# Designing a minibinder against Cmr5

The target is the CRISPR type III-B/RAMP module-associated protein Cmr5, from a Bacillota bacterium.

Target sequence: MAHNTIKRSADQKRAEFCLNRINEYANRDSAWQDNYVSYVKSLPATILICGLGQAMASLLAKPGRDEGKPHGQLYRDIKLWLCGDEGIFPGQGNLMTALTASDMGTYLQAQAESLSLLIWLKKFATAFLGKAGGKVE

Starting binder: SSDELEKLFVKIMDAAIKYIARVRKKVRKKRKKGGKKGKEKEEKVEKKAMKMFKALFKALLAIMELAQQ

Modelled complex:
């Protein structure tokens, strides 16, 4: 009889991580929150069109990451998830280095995981941040 | 089964998130009509709804962990 394998990276863990991040951002000013929501809403499509590496590089290329701007924080949120102890690149200090050094299988795994995480991040960001709890889909 | 429980978790969370979106939309509409006093009242309603959502989320996670043992 085959042993039944239990998934560890379930949507519960993704949802918990995303809610914790969004709860922190609810203390930021309204303009910051609106911009973060805008970036989160567009990021999945950018990943699907250009790939995870280019999408993350685009967030990094904008100035203000060290000044706490929303695009820099979004990059850091994805990095924290992927490079965390249970992530695709556990213990890596630099997401872009990890992505460029990864083989195709690991890269696609990281891309799929980012998209799964962004489903929750987008849901919570649109519900809790900014002007309105926009349409959930 | 574990797959069915995870699907239920997602459905419940989706419904709760949609409820929060509706509350926030109504709060914004009433805030425009109520002036300064209405703004404070509607902010309280919104905070209460968000607090209740966080409590629901924690309870649901605990239930899912017990069901998966």

Every structure and change in binding described here comes from computation, not from experiment.

## Round 1: A21G and F57D

The starting binder is our first template. Its A21, in helix 1, grazes target G133 and G134, while F57, in helix 2, rests on target A15, E16 and L19. Is the variant with A21G and F57D predicted to bind more strongly?

No, far more weakly, with no reliable pose, so the template stands. Aspartate probably suits neither the nonpolar contacts nor the negative charge of target E16, and glycine may also weaken the helix.

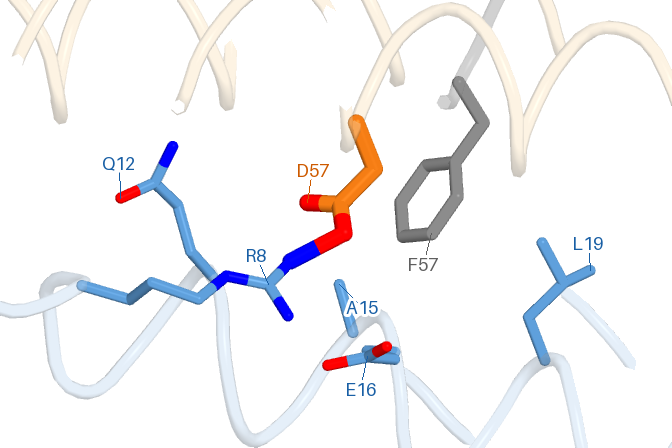
Binder swap F57D beside target Q12, A15, E16 and L19, with the old side chain gray, the new one orange and target residues blue. In every panel, a dashed line is a polar contact in that particular model; some don't hold up in repeat predictions, and the text doesn't count them.

## Round 2: M13S

Binder M13, in helix 1, lies against target W120 and F124. In the model, does M13S tighten or loosen the complex?

Neither; the modelled complex is about as stable, and we keep methionine. Serine still touches target W120, while binder F57 shifts from target E16 to F124, perhaps covering for the lost bulk.

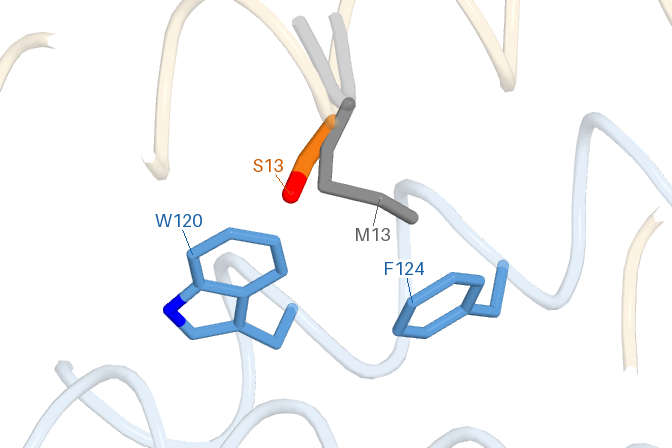
Binder swap M13S with target W120 and F124.

## Round 3: F9Y, A21Q and K54R

Binder F9, in helix 1, sits against target Q12, A15 and W120. Binder A21 brushes target G133 and G134, and K54, in helix 2, hydrogen-bonds to target N23. Would you expect F9Y, A21Q and K54R to destabilise the complex?

Yes, it is predicted to be greatly destabilised, and all three are dropped. No dependable pose emerges. Each side chain grows, so crowding is plausible, but we cannot single one out.

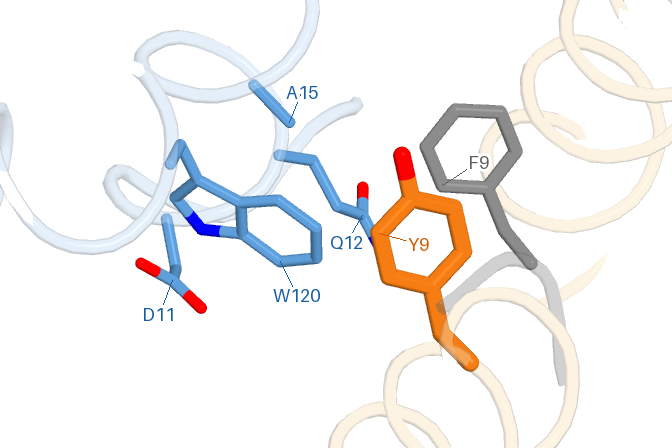
Binder swap F9Y with target D11, Q12, A15 and W120.

## Round 4: I20D

Binder I20, in helix 1, leans on target A127. Is the I20D variant predicted to be a stronger binder?

No, it is a weaker one in the model, which cannot place it with confidence. Isoleucine stays. Pressing a charge against a nonpolar surface probably costs aspartate its water without offering a partner in return.

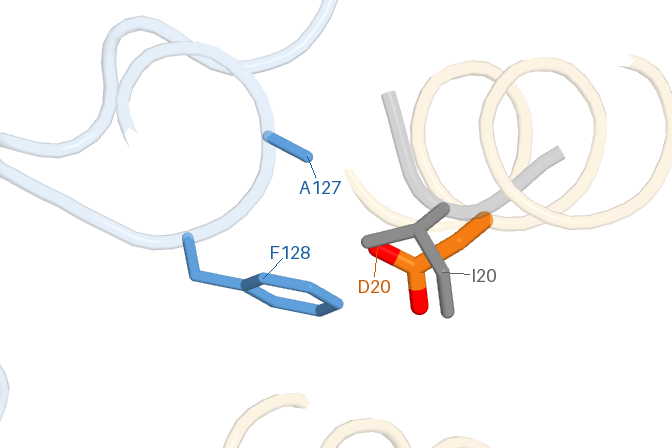
Binder swap I20D with target A127 and F128.

## Round 5: K54I and Q68R

In binder helix 2, K54 hydrogen-bonds to target N23, and Q68 just reaches target Q12. Do K54I and Q68R tighten or loosen the modelled complex?

They tighten it, and this becomes the template. I54 nestles against target L19 and N23, while R68 hydrogen-bonds to target Q12 and the backbone of K7. Binder M50 also gains target A26, though R24 loses its bond to the target's L129 backbone. Either the nonpolar packing or arginine's reach could account for the gain.

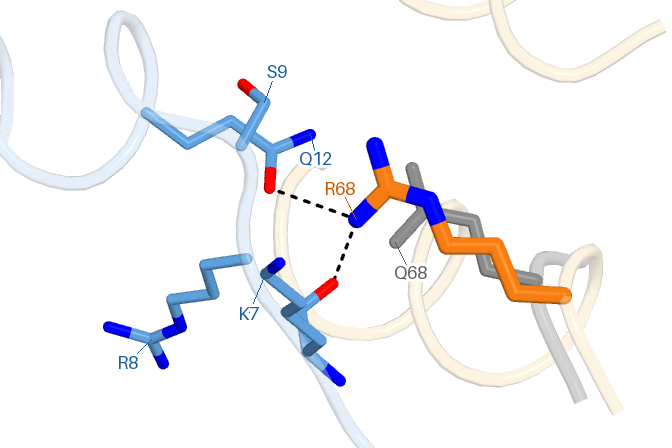
Binder swap Q68R with target K7, R8, S9 and Q12.

## Round 6: F9L and R68N

Binder F9 contacts target Q12, A15 and W120, and R68 bonds to target Q12 and the K7 backbone. Would you expect F9L and R68N to destabilise the complex?

Yes, severely, according to the prediction, and the template is unchanged. The pose becomes uncertain. Leucine may be a poor substitute for a flat ring, and asparagine may be too short to reach arginine's partners.

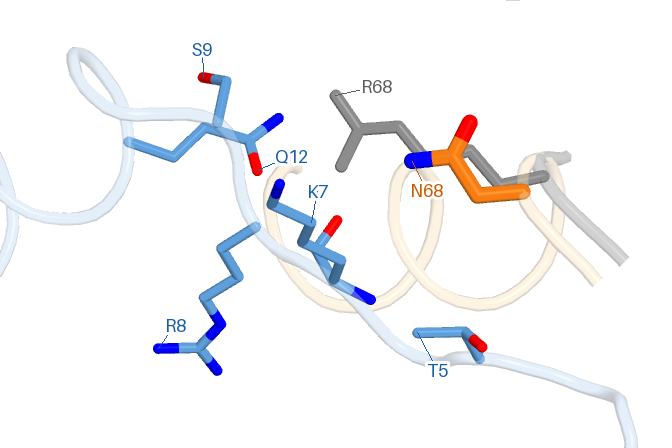
Binder swap R68N, with the variant laid onto the earlier design's pose, near target K7, R8 and Q12.

## Round 7: F53W and L61H

In binder helix 2, F53 lies among target L19, F124 and F128, and L61 meets target Q12. Should F53W with L61H give a stronger binder?

No, predicted binding is far weaker, with no trustworthy pose, and both are discarded. Tryptophan may overfill the hydrophobic patch, or the polar, rigid histidine may fit worse than leucine.

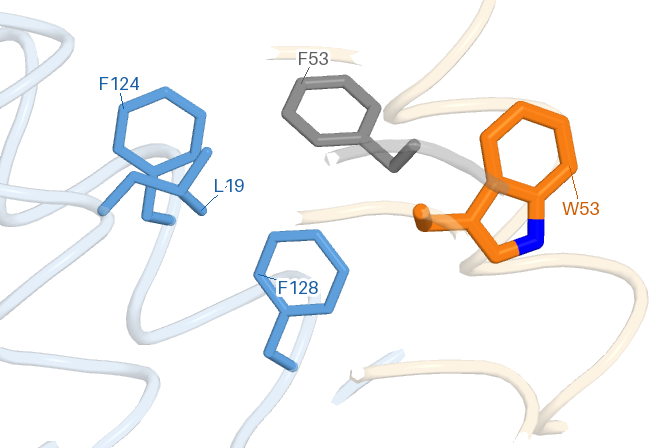
Binder swap F53W with target L19, F124 and F128.

## Round 8: E65D

Binder E65, late in helix 2, forms a salt bridge with target R8. In the model, does E65D tighten or loosen the complex?

It tightens the modelled complex and joins the template. D65 keeps the salt bridge and touches target I6, while binder L61 now reaches target R8. The charge is unchanged, so the shorter side chain may let this end of the helix settle closer.

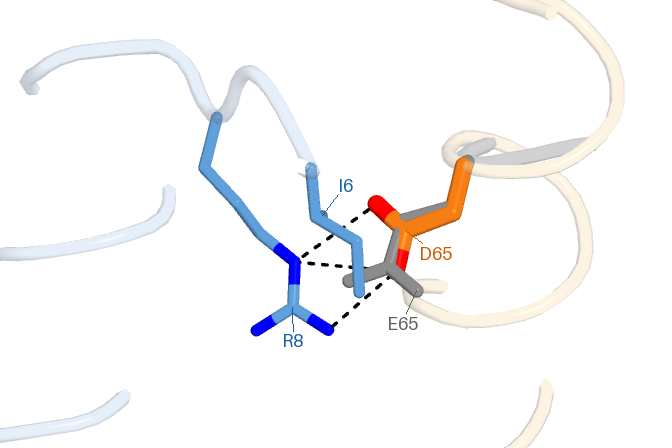
Binder swap E65D with target I6 and R8.

## Round 9: E6H and L61M

Binder E6, early in helix 1, touches and hydrogen-bonds to target S9, while L61 lies against target R8 and Q12. Would you expect E6H and L61M to destabilise the complex?

No, it is predicted to be stabilised, and both carry forward. H6 rests on and hydrogen-bonds to target D11, and M61 keeps leucine's partners. Binder V10 gains target W120 as M13 loses target F124. Removing a negative charge near target D11 may help, as may methionine's flexibility.

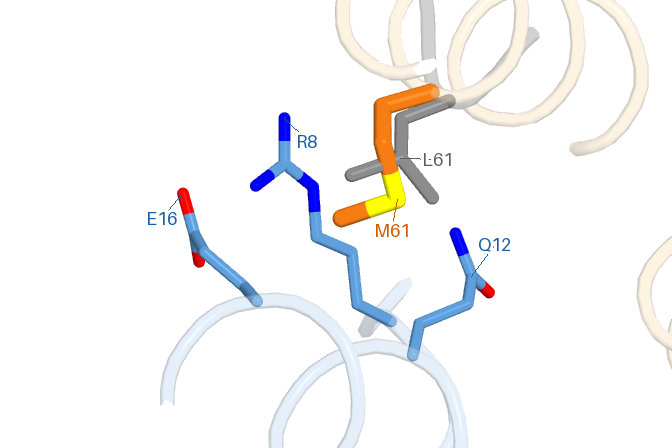
Binder swap L61M with target R8, Q12 and E16.

## Round 10: E46P and D65E

In binder helix 2, E46 has no lasting target contact, while D65 lies against target R8 in a salt bridge. Is the variant with E46P and D65E predicted to bind more strongly?

No, more weakly, so the template holds. P46 grazes target F128, and E65 has no steady partner. Other contacts reshuffle, with binder V10 leaving target W120 and M50 leaving target A26. The result agrees with aspartate's earlier advantage, but proline may also distort the helix.

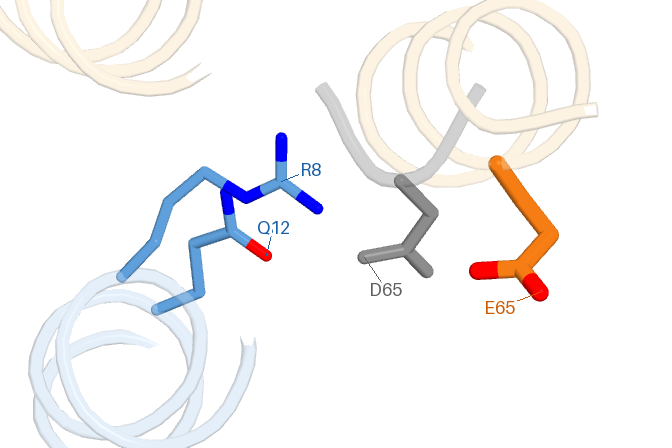
Binder swap D65E with target R8 and Q12.

## Round 11: H6Q

Binder H6 touches and hydrogen-bonds to target D11. Does H6Q tighten or loosen the modelled complex?

Neither; it is essentially unchanged, and histidine remains. Q6 touches and bonds to both target S9 and D11, while binder R31 comes near the like charge of target K131. Either neutral hydrogen-bonding side chain seems to serve here.

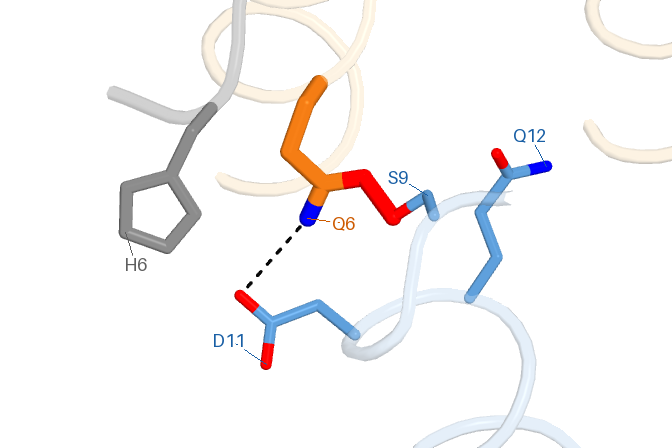
Binder swap H6Q with target S9, D11 and Q12.

## Round 12: Y19V, I20V and E42A

Binder I20 now rests on target F128, while Y19 in helix 1 and E42 in helix 2 make no regular target contact. Would you expect Y19V, I20V and E42A to destabilise the complex?

No, the model finds it stabilised, and all three enter the template. V20 keeps target F128, V19 and A42 stay clear, and binder R24 gains a hydrogen bond to the target's F128 backbone. A smaller nonpolar residue at 20 may allow a closer approach, though the other swaps could act through the binder's fold.

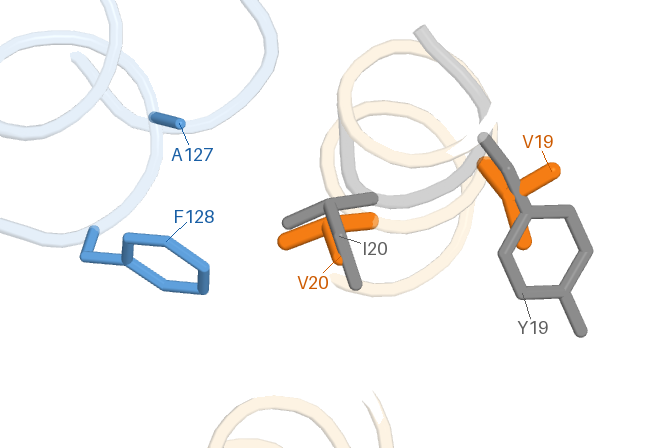
Binder swaps I20V and Y19V with target A127 and F128.

## Round 13: K18I, R24Q and R68Y

Binder R24, in helix 1, hydrogen-bonds to the backbone of target A127, F128 and G130 and lies against F128 and G133. Binder K18 has no steady partner, and R68 bonds to target Q12. Should K18I, R24Q and R68Y give a stronger binder?

No, predicted binding weakens, and none is kept. I18 remains unengaged and Y68 retains the bond to target Q12, but Q24 only skims target A127 and F128. Losing arginine's backbone bonds is the likeliest cause.

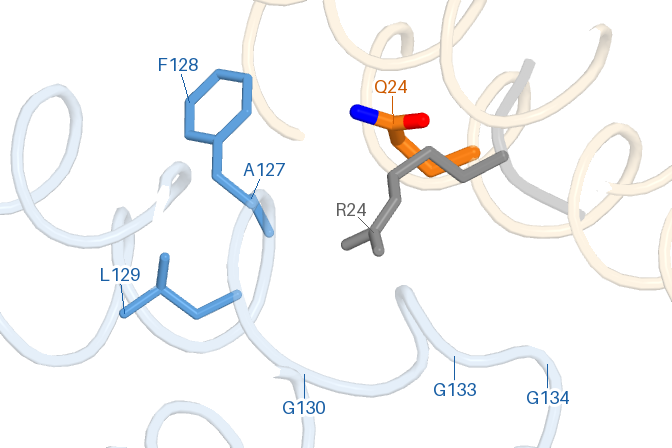
Binder swap R24Q with target A127, F128, G130 and G133.

## Round 14: F9Q, I54S and Q69F

Binder F9 contacts target Q12, A15 and W120, I54 covers target L19 and N23, and the terminal Q69 brushes target I6. In the model, do F9Q, I54S and Q69F tighten or loosen the complex?

They loosen it greatly in the prediction, and the template stays. Q9 hydrogen-bonds to target Q12 and S54 to target N23, but their contacts with target A15, W120 and L19 vanish. F69 finds no stable partner, and binder M50 leaves target I22. The new hydrogen bonds apparently cannot repay the lost nonpolar packing.

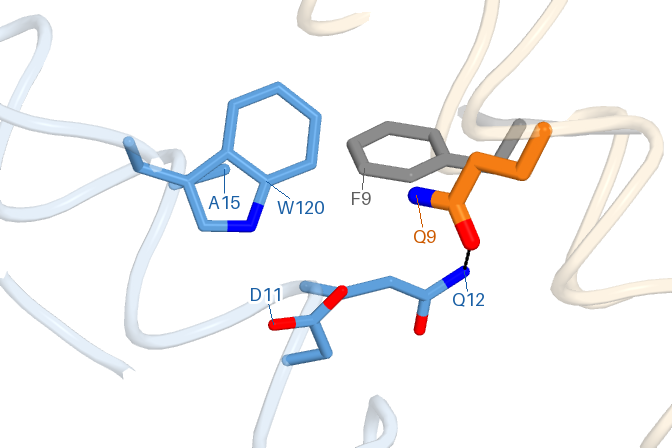
Binder swap F9Q with target D11, Q12, A15 and W120.

## Round 15: K30I

Binder K30, in helix 1, has no persistent contact with the target. Would you expect K30I to destabilise the complex?

No, it is predicted to be stabilised, and I30 joins the template. Isoleucine makes no steady target contact either, so the interface does not explain the gain. Thinning out a lysine-rich stretch might steady the binder itself.

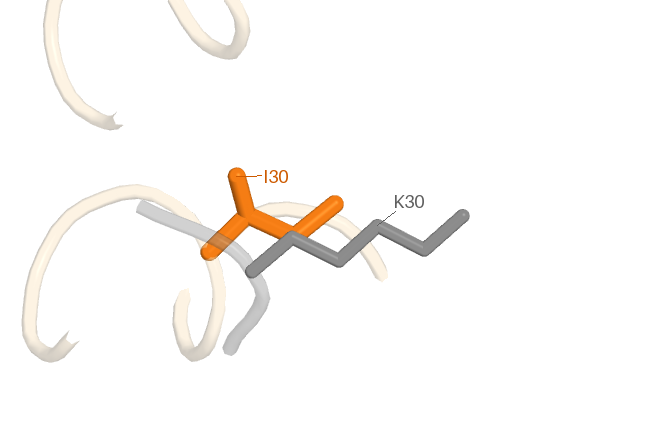
Binder swap K30I, with no target residue close enough to be drawn.

## Round 16: R28H

Binder R28, in helix 1, hydrogen-bonds to the backbone of target G133. Is the R28H variant predicted to be a stronger binder?

No, it binds about as well in the model, and arginine stays. H28 loses the bond and merely brushes target A132. A bond to this glycine-rich, probably mobile loop may be worth little.

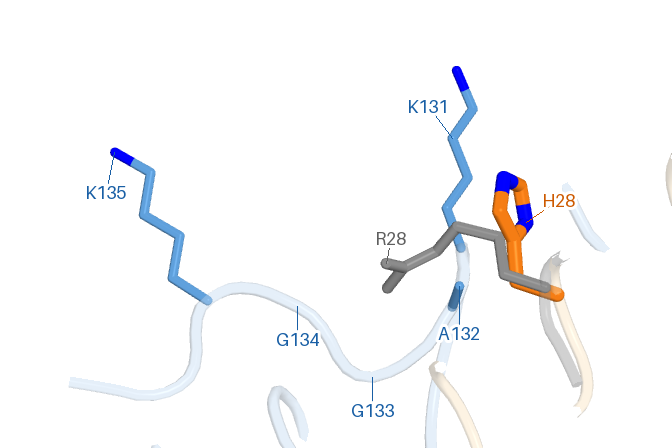
Binder swap R28H with target K131, A132, G133, G134 and K135.

## Round 17: M13Y and D65A

Binder M13 rests on target W120, while D65 now only grazes target Q12. Do M13Y and D65A tighten or loosen the modelled complex?

They loosen it greatly, leaving no credible pose, and neither is kept. Since serine is tolerated at 13, tyrosine may simply be too large. Alanine also removes the charge that earlier paired with target R8, so the cause remains open.

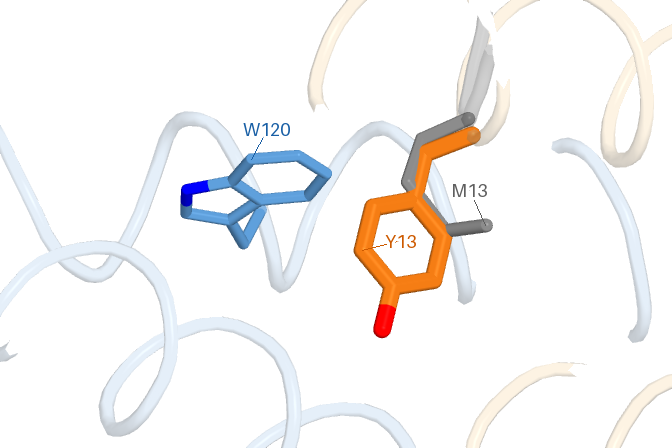
Binder swap M13Y with target W120.

## Round 18: K18E and R24A

Binder K18 barely reaches target V136, while R24 bonds to the backbone of target A127, F128 and G130 and touches F128 and G133. Would you expect K18E and R24A to destabilise the complex?

Yes, it is predicted to be less stable, and the template stands. E18 has no steady partner, A24 touches only target A132, and binder M13 regains target F124. As with glutamine, the missing backbone bonds probably matter, although position 18 changes in both rounds too.

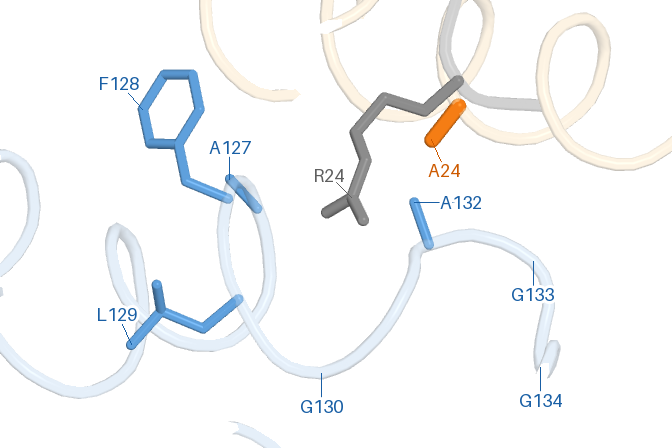
Binder swap R24A with target A127, F128, G130, A132 and G133.

## What Cmr5 asks of a binder

The best design is the template from round 15, carrying E6H, Y19V, I20V, K30I, E42A, K54I, L61M, E65D and Q68R. It is predicted to bind far better than the start, with a confidently modelled interface.

Final binder: SSDELHKLFVKIMDAAIKVVARVRKKVRKIRKKGGKKGKEKAEKVEKKAMKMFIALFKALMAIMDLARQ

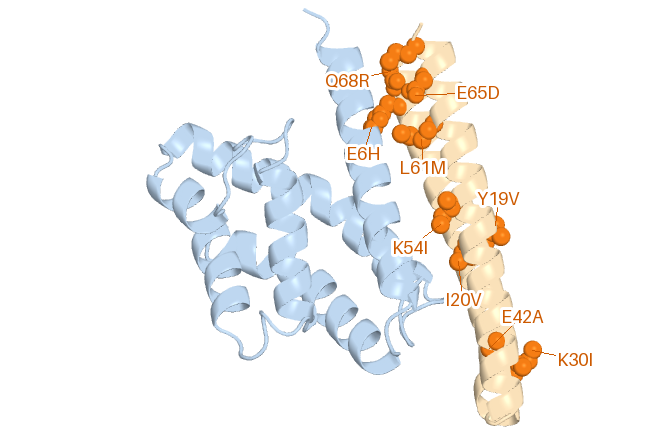
The final complex, with the target pale blue, the binder pale orange and side chains that differ from the start as orange spheres.

The predictions favor a nonpolar core: binder F9 against target A15 and W120, F53 against target L19, F124 and F128, and F57 and I54 beside target L19. Binder position 20 suits valine or isoleucine, and 61 a flexible residue such as methionine.

Around that core, they favor binder R24 bonding to the target backbone at A127, F128 and G130, R68 reaching target Q12, and a neutral polar residue at 6 facing target D11. Aspartate beats glutamate at 65, although its salt bridge does not persist in the final model. Binder D14 keeps its salt bridge with target K123 but is untested.

The predictions argue against charge at binder positions 20 and 57, added bulk at 13 and 53, replacing F9, and shortening R24. Only the warning at 20 rests on a lone swap; the others are inferred from combinations.